User: The target is a polyphosphate kinase N-terminal domain-containing protein from Bacillota.

Target sequence: MMNKNYDFSYTQDRELSWLKFNERVLREADKKNVPIFERLKFLEIFTNNLDEFFMVRVGSIHEMSLIHDNHRDIRSDLTPEEQLDEIAKHVRPLYELRDKIFAKVSRELADKKIKRCQIEELEKEEKKN

Starting minibinder: EPPKPVFRLKDLKVVLYQDDETGKFIVEVFEGDKYKRYEFKTFRGALYKRIEVVDKYKEKLAQ

Folding the sequences together gives this model.
Amino acid sequence: MMNKNYDFSYTQDRELSWLKFNERVLREADKKNVPIFERLKFLEIFTNNLDEFFMVRVGSIHEMSLIHDNHRDIRSDLTPEEQLDEIAKHVRPLYELRDKIFAKVSRELADKKIKRCQIEELEKEEKKN
Amino acid sequence: EPPKPVFRLKDLKVVLYQDDETGKFIVEVFEGDKYKRYEFKTFRGALYKRIEVVDKYKEKLAQ
């Protein structure tokens, strides 16, 4: 009655779909028509979403390991350690993408500060004349 | 059902997802016993609402 609701392929498809949905947040942070500070906020949203996902999933696996003493999950045939490794493999590339986008946004912000300083220097020179 | 992105802080819960039937982006806000639902044509609009809701809640906590 209750044992037929989840198989390995179904659970994995749900998690992959969720990860793809959250990847859209990163994609919005990488778009040039979004102001820089809003792009930083999108990166924060992504991080919060992924941190909560990871902690909830890790907590669920840990809770099951306490009950079953490292018993293999019936749906996936994986130990708790193997399940944690699979989650990390899916999540790690998304955090790496976030770091790359953050570096890009940070560089753009630094470039804007340099250009503003250059304009201010030119304006000061014009006033002397 | 697929999982939905969720933000939680104390008695605030904010859920963001795309409605399969309409294609619109939904932000649902639960604060204690209060509930509000917002619809947006764009994903970016939903992201802005989520930022607004969370920022206002954090301001209340700092008071």

Advisor: Every structure and outcome here is a computed prediction of the interface, with no lab measurement behind it.

User: What does Lys4→Tyr/Phe43→Trp/Arg44→Lys do in the binder?

Advisor: The modelled interaction gets weaker, so the starting design remains the parent. These swaps put aromatic bulk in an early loop and the helix, but neither design has a reliable placement on the target, so contacts cannot explain the drop.

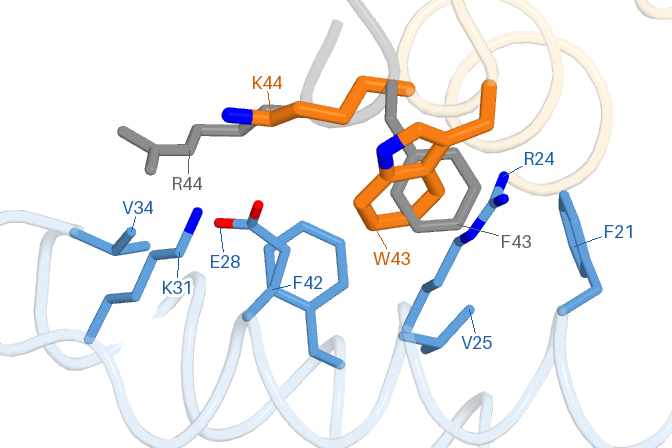
Phe43→Trp/Arg44→Lys with target Phe21, Arg24, Glu28 and Phe42; old side chains are gray, new ones orange and target residues blue. Each close-up shows one of several predicted models, with close polar atoms joined by dashes; a bond that most other predictions lack is treated as absent in the text.

User: What about Lys4→Ser alone?

Advisor: The prediction is essentially unchanged, and the parent stays. Trading the loop's long, charged side chain for a small polar one leaves the docking just as uncertain.

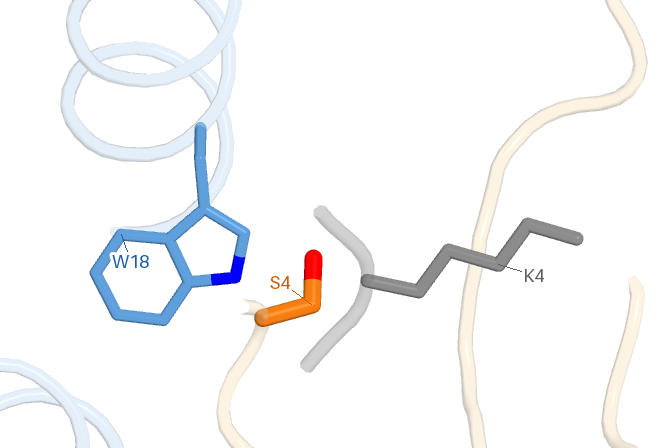
Lys4→Ser with target Trp18, the old binder overlaid on the new pose.

User: And Glu1→His/Gln18→Asn/Arg44→Gln/Leu47→Met?

Advisor: This candidate is disfavored by the calculation and dropped. Its swaps span the N-terminus, second strand and helix, and without a trustworthy pose none can be singled out.

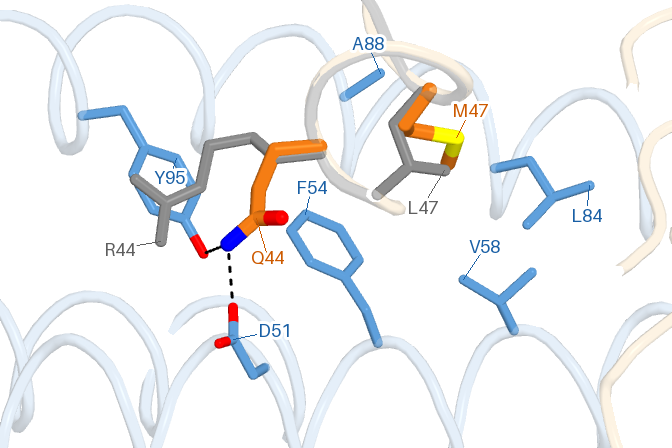
Arg44→Gln/Leu47→Met with target Phe54, Val58, Leu84 and Tyr95, the old binder overlaid on the new pose.

User: How does Arg8→Ala fare?

Advisor: It weakens the modelled interaction, so Arg8 stays. Alanine strips charge and reach from the first strand, but the binder's position is too uncertain to identify a lost partner.

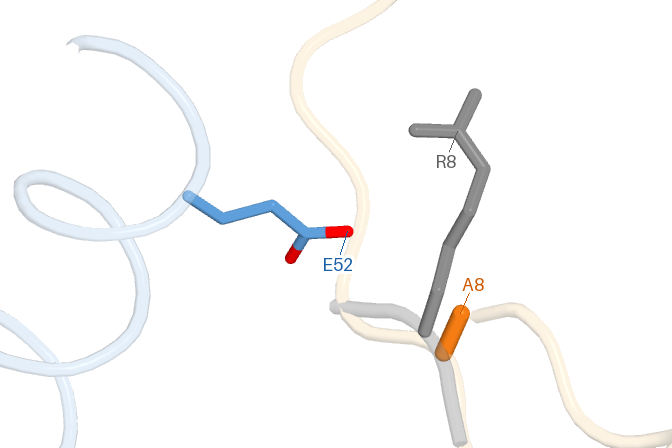
Arg8→Ala with target Glu52.

User: What happens with Lys4→Leu/Asp55→Lys?

Advisor: The calculation disfavors it, and the parent is unchanged. The loop turns more hydrophobic and a helix charge reverses, again with no dependable pose to show why that hurts.

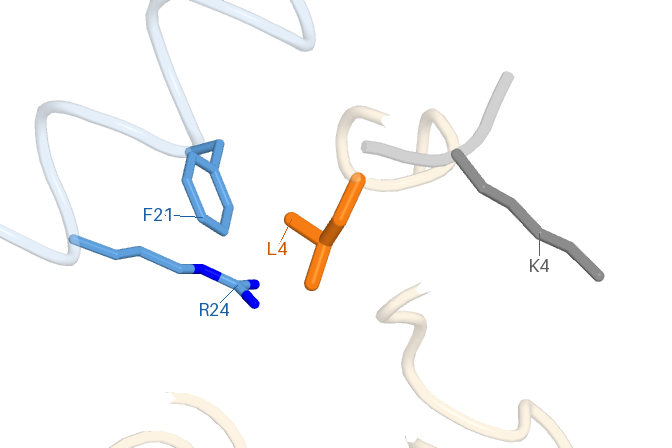
Lys4→Leu with target Phe21 and Arg24, the old binder overlaid on the new pose.

User: And Pro3→Gly/Leu16→Val/Tyr48→Arg?

Advisor: The modelled interaction gets much stronger, making this the new parent. A well-defined pose appears: Gly3 grazes the target's Arg14 and Trp18, Val16 rests against its Phe21, and Arg48 forms a salt bridge with its Glu38. That charge pairing, which tyrosine cannot offer, may anchor the helix, though the swaps are not separated here.

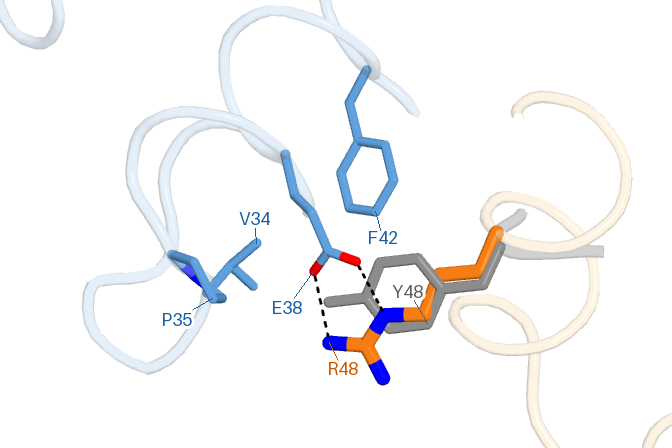
Tyr48→Arg with target Val34, Pro35, Glu38 and Phe42.

User: What does Phe43→Leu do in the helix?

Advisor: It is favored by the calculation and carried forward. Leucine lies against the target's Phe21, Arg24, Val25 and Glu28, as phenylalanine does. Elsewhere, binder Phe7 loses target Asn48, and binder Lys58 loses its salt bridge to target Glu44. The contacts don't explain the gain; perhaps the smaller side chain seats the helix better.

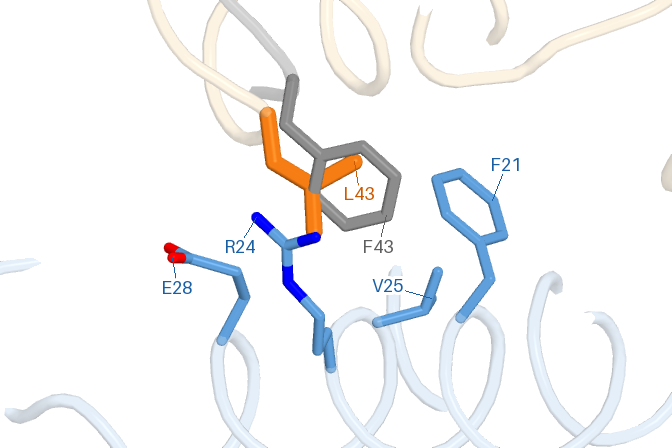
Phe43→Leu with target Phe21, Arg24, Val25 and Glu28.

User: How about Gly3→Ala/Tyr17→Glu/Ile51→Val?

Advisor: The modelled interaction gets weaker, and the parent holds. Ala3 gains a backbone hydrogen bond to the target's Trp18, while position 17 only brushes its Phe21 either way. The shorter Val51 keeps the target's Lys41 and Phe42 but no longer reaches Ile45, a plausible cost in hydrophobic packing.

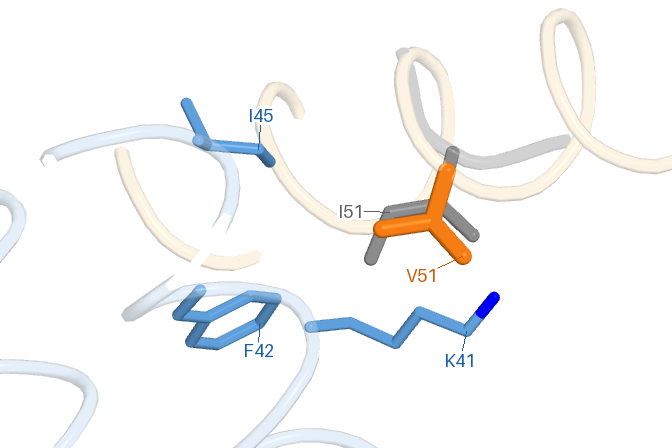
Ile51→Val with target Lys41, Phe42 and Ile45.

User: And Glu1→Pro/Pro5→Leu/Val16→Leu/Gln18→Glu?

Advisor: The calculation favors this candidate, which becomes the parent. Glu18 turns a hydrogen bond with the target's Arg24 into a salt bridge, and binder Lys4 gains a backbone hydrogen bond to target Trp18. Leu5 keeps the target's Trp18 and Phe21 but loses Asn49, Leu16 still meets Phe21, and position 1 has no consistent partner. The charge pair may help, but the credit is shared.

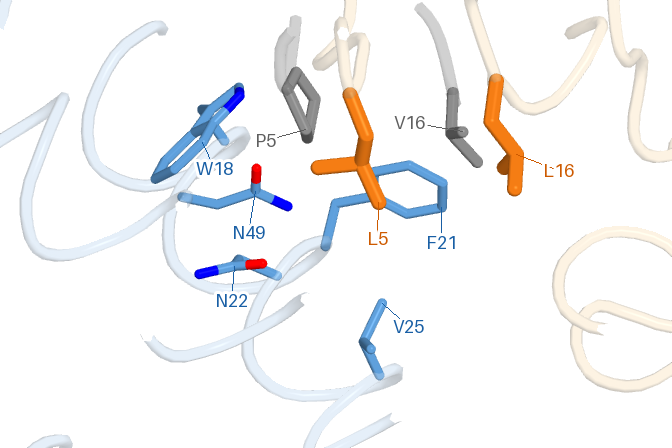
Pro5→Leu/Val16→Leu with target Trp18, Phe21, Asn22 and Asn49.

User: What comes of Gly3→Pro/Lys4→Ser?

Advisor: The modelled interaction strengthens, and both swaps are kept. Where glycine only skims the target's Trp18 and Phe21, proline nestles against them and Ser17. Ser4 preserves the hydrogen bond to Trp18, which uses the backbone. Proline's ring plausibly suits this aromatic surface while stiffening the loop.

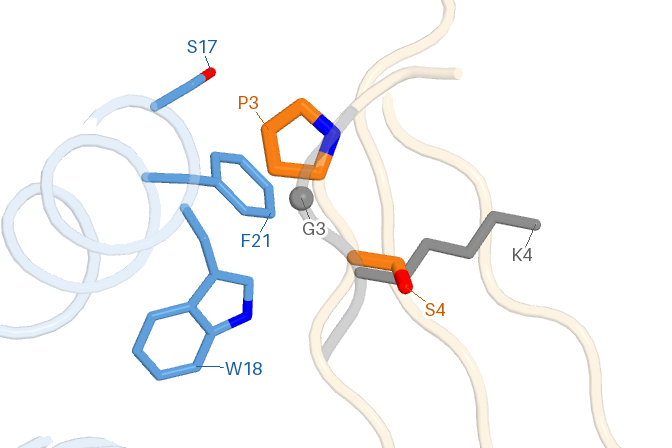
Gly3→Pro/Lys4→Ser with target Ser17, Trp18 and Phe21.

User: What about Leu5→Val/Tyr17→Glu/Arg48→Gln?

Advisor: It is strongly disfavored by the calculation, so the parent stays. Val5 retains the target's Phe21 but falls short of Trp18 and Asn22, and position 17 remains marginal. Neutral Gln48 hydrogen-bonds to the target's Glu38 but cannot form the salt bridge. Lost packing and lost charge may both contribute.

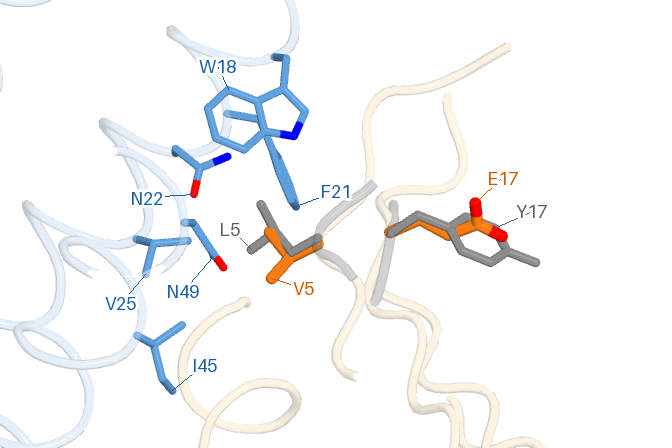
Leu5→Val/Tyr17→Glu with target Trp18, Phe21 and Asn22.

User: And Leu5→His/Phe25→Ile?

Advisor: The modelled interaction comes out weaker, and neither swap is kept. His5 retains leucine's neighbors and adds hydrogen bonds to the target's Asn22 and Asn49. On the third strand, Ile25 hardly reaches the target's Arg24, which phenylalanine lies against. Losing that ring, or partly burying a polar histidine, could outweigh the new bonds.

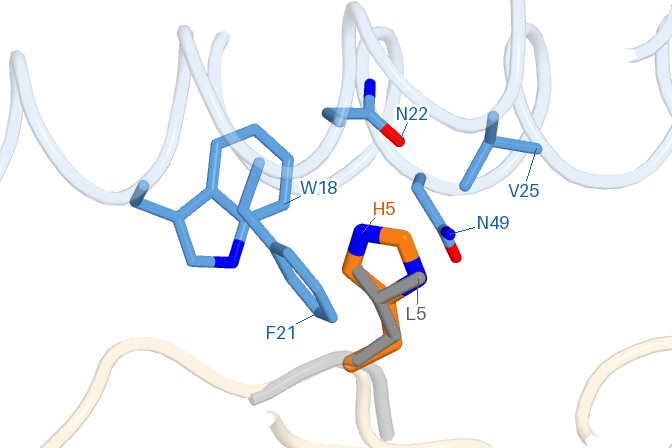
Leu5→His with target Trp18, Phe21, Asn22 and Asn49.

User: How does Pro3→Glu/Leu5→Pro/Arg50→Tyr do?

Advisor: The modelled interaction gets far weaker, leaving the parent in place. Glu3 gives up proline's packing and merely grazes the target's Trp18. Pro5 meets the target's Phe21 and Asn49 but loses Trp18 and Asn22, while Tyr50 touches its Ile45 as arginine does. Uncovering Trp18 is a likely cost.

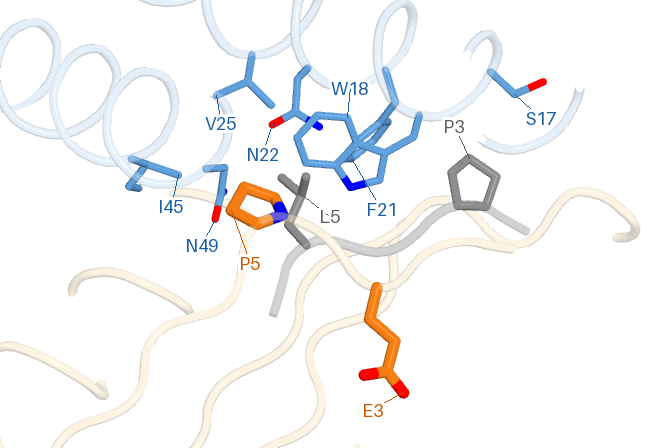
Leu5→Pro/Pro3→Glu with target Ser17, Trp18, Phe21 and Asn49.

User: What about Ser4→Met/Leu47→Phe/Arg48→His?

Advisor: The calculation heavily disfavors it, and it is discarded. The pose becomes unreliable, so only the parent offers clues. There, Ser4's backbone bonds to the target's Trp18, Leu47 fits against its Val25, Glu28 and Phe42, and Arg48 pairs with its Glu38. Phenylalanine may crowd that site, and the shorter, mostly neutral histidine is a poor substitute for arginine.

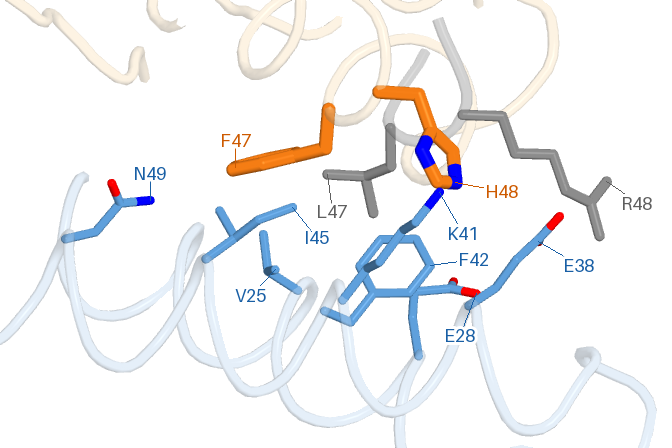
Leu47→Phe/Arg48→His with target Val25, Glu28, Glu38 and Phe42.

User: And Leu47→Ala/Arg48→Tyr?

Advisor: A large drop in the modelled interaction leaves the parent standing. Ala47 keeps only the target's Phe42, losing Val25 and Glu28. Tyr48 touches Phe42 and hydrogen-bonds to target Glu38, without the salt bridge. Binder Leu43 also loses target Glu28, and binder Ile51 loses Phe42, suggesting that the whole helix sits less snugly.

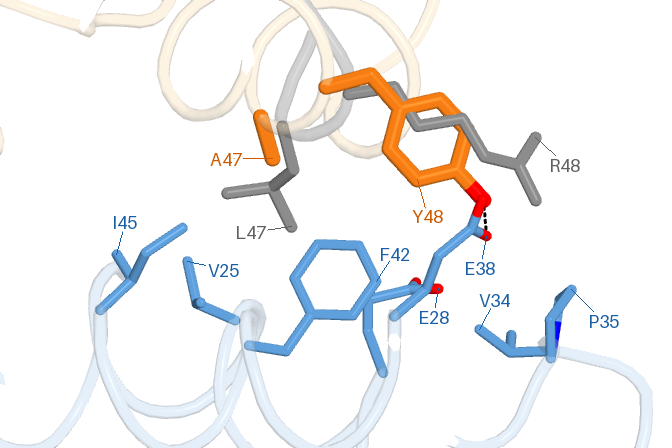
Leu47→Ala/Arg48→Tyr with target Val25, Glu28, Glu38 and Phe42.

User: What does Pro1→Tyr/Ile51→Asp/Asp55→Glu do?

Advisor: It makes the modelled interaction much weaker and is not kept. No clear docking survives. In the parent, Pro1 just brushes the target's Arg14, Ile51 covers its Lys41, Phe42 and Ile45, and Asp55 forms a salt bridge with Lys41. Glu55 preserves the charge, so placing aspartate on the hydrophobic patch is the likelier problem.

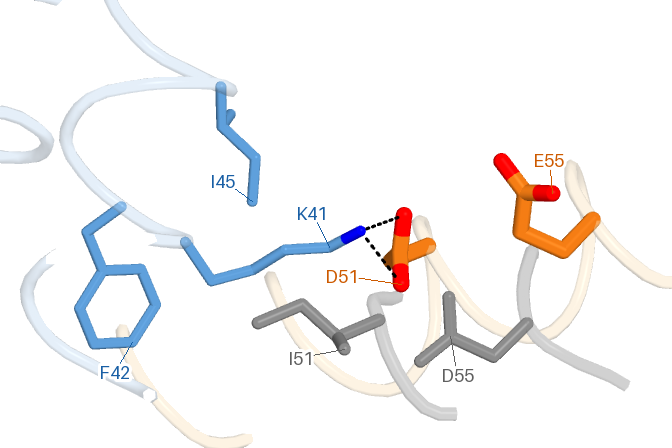
Ile51→Asp/Asp55→Glu with target Lys41, Phe42 and Ile45.

User: How about Leu5→Asn/Arg44→Glu/Arg50→Ala?

Advisor: This candidate is sharply disfavored by the calculation, so the parent remains. Its placement is uncertain. The parent's Arg44 forms a salt bridge with the target's Glu28 and leans on its Val34 and Phe42, despite the like-charged Lys31 nearby. Glutamate would probably repel Glu28. The other swaps may also cost Leu5's packing around target Trp18 and Arg50's against target Ile45.

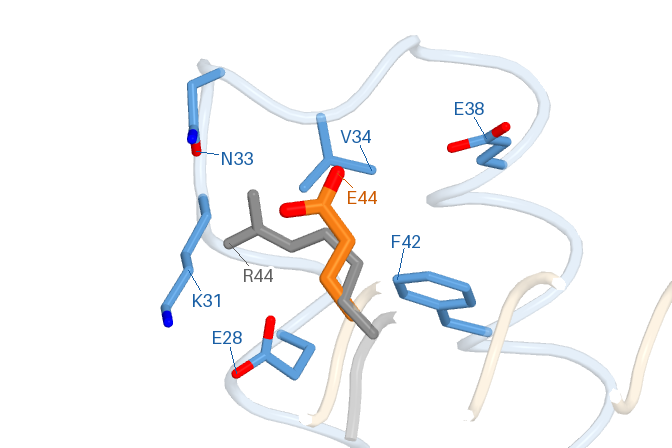
Arg44→Glu with target Glu28, Lys31, Val34 and Phe42.

User: And Leu43→Arg/Arg48→Ala?

Advisor: The modelled interaction weakens greatly, and the candidate is dropped. It has no settled pose. Leu43 lies against the target's Arg24, Val25 and Glu28 in the parent, so arginine would bring charge beside both a hydrophobic residue and another arginine. Ala48 cannot pair with the target's Glu38. Either change could unseat the helix.

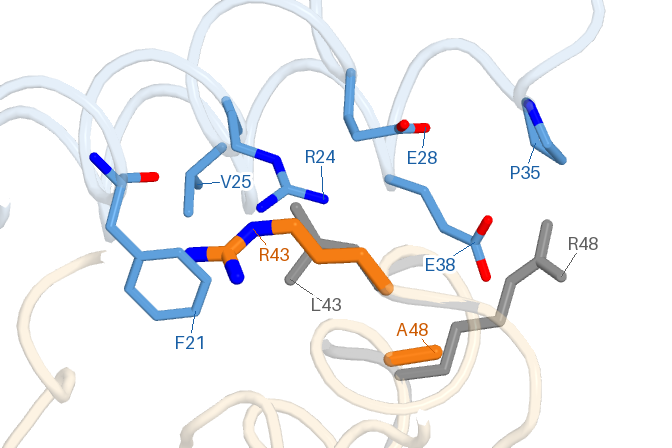
Leu43→Arg/Arg48→Ala with target Arg24, Val25, Glu28 and Glu38, the variant overlaid on the parent's pose.

User: Which design is best overall, and what does this target want?

Advisor: The best is the parent produced by Gly3→Pro/Lys4→Ser, with a confident pose and a far stronger predicted interaction than the start. Its net changes are Glu1→Pro/Lys4→Ser/Pro5→Leu/Gln18→Glu/Phe43→Leu/Tyr48→Arg.

Final sequence: PPPSLVFRLKDLKVVLYEDDETGKFIVEVFEGDKYKRYEFKTLRGALRKRIEVVDKYKEKLAQ

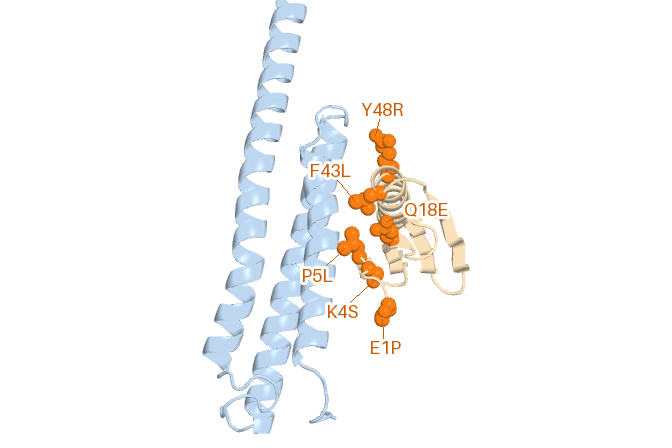
The final complex, with the target pale blue, the binder pale orange and side chains that differ from the start as orange spheres.

The predictions favor a binder helix with medium-sized hydrophobic side chains, Leu43, Leu47 and Ile51, along the target's Val25, Phe42 and Ile45, with Arg50 also against Ile45. Complementary charges flank them: binder Arg44 to target Glu28, Arg48 to Glu38, and Asp55 to Lys41.

They also favor covering the target's Trp18 and Phe21 with binder Pro3, Leu5 and Leu16, alongside a backbone hydrogen bond from position 4. The target's Arg24 is met by the acidic Glu18 and aromatic Phe25.

The calculation disfavors candidates that shrink or charge these hydrophobic positions, replace Arg48, or reverse Arg44's charge, and extra hydrogen bonds do not guarantee a gain. Among the retained swaps, only Phe43→Leu shows a predicted benefit on its own, so most of these preferences are inferred from combinations.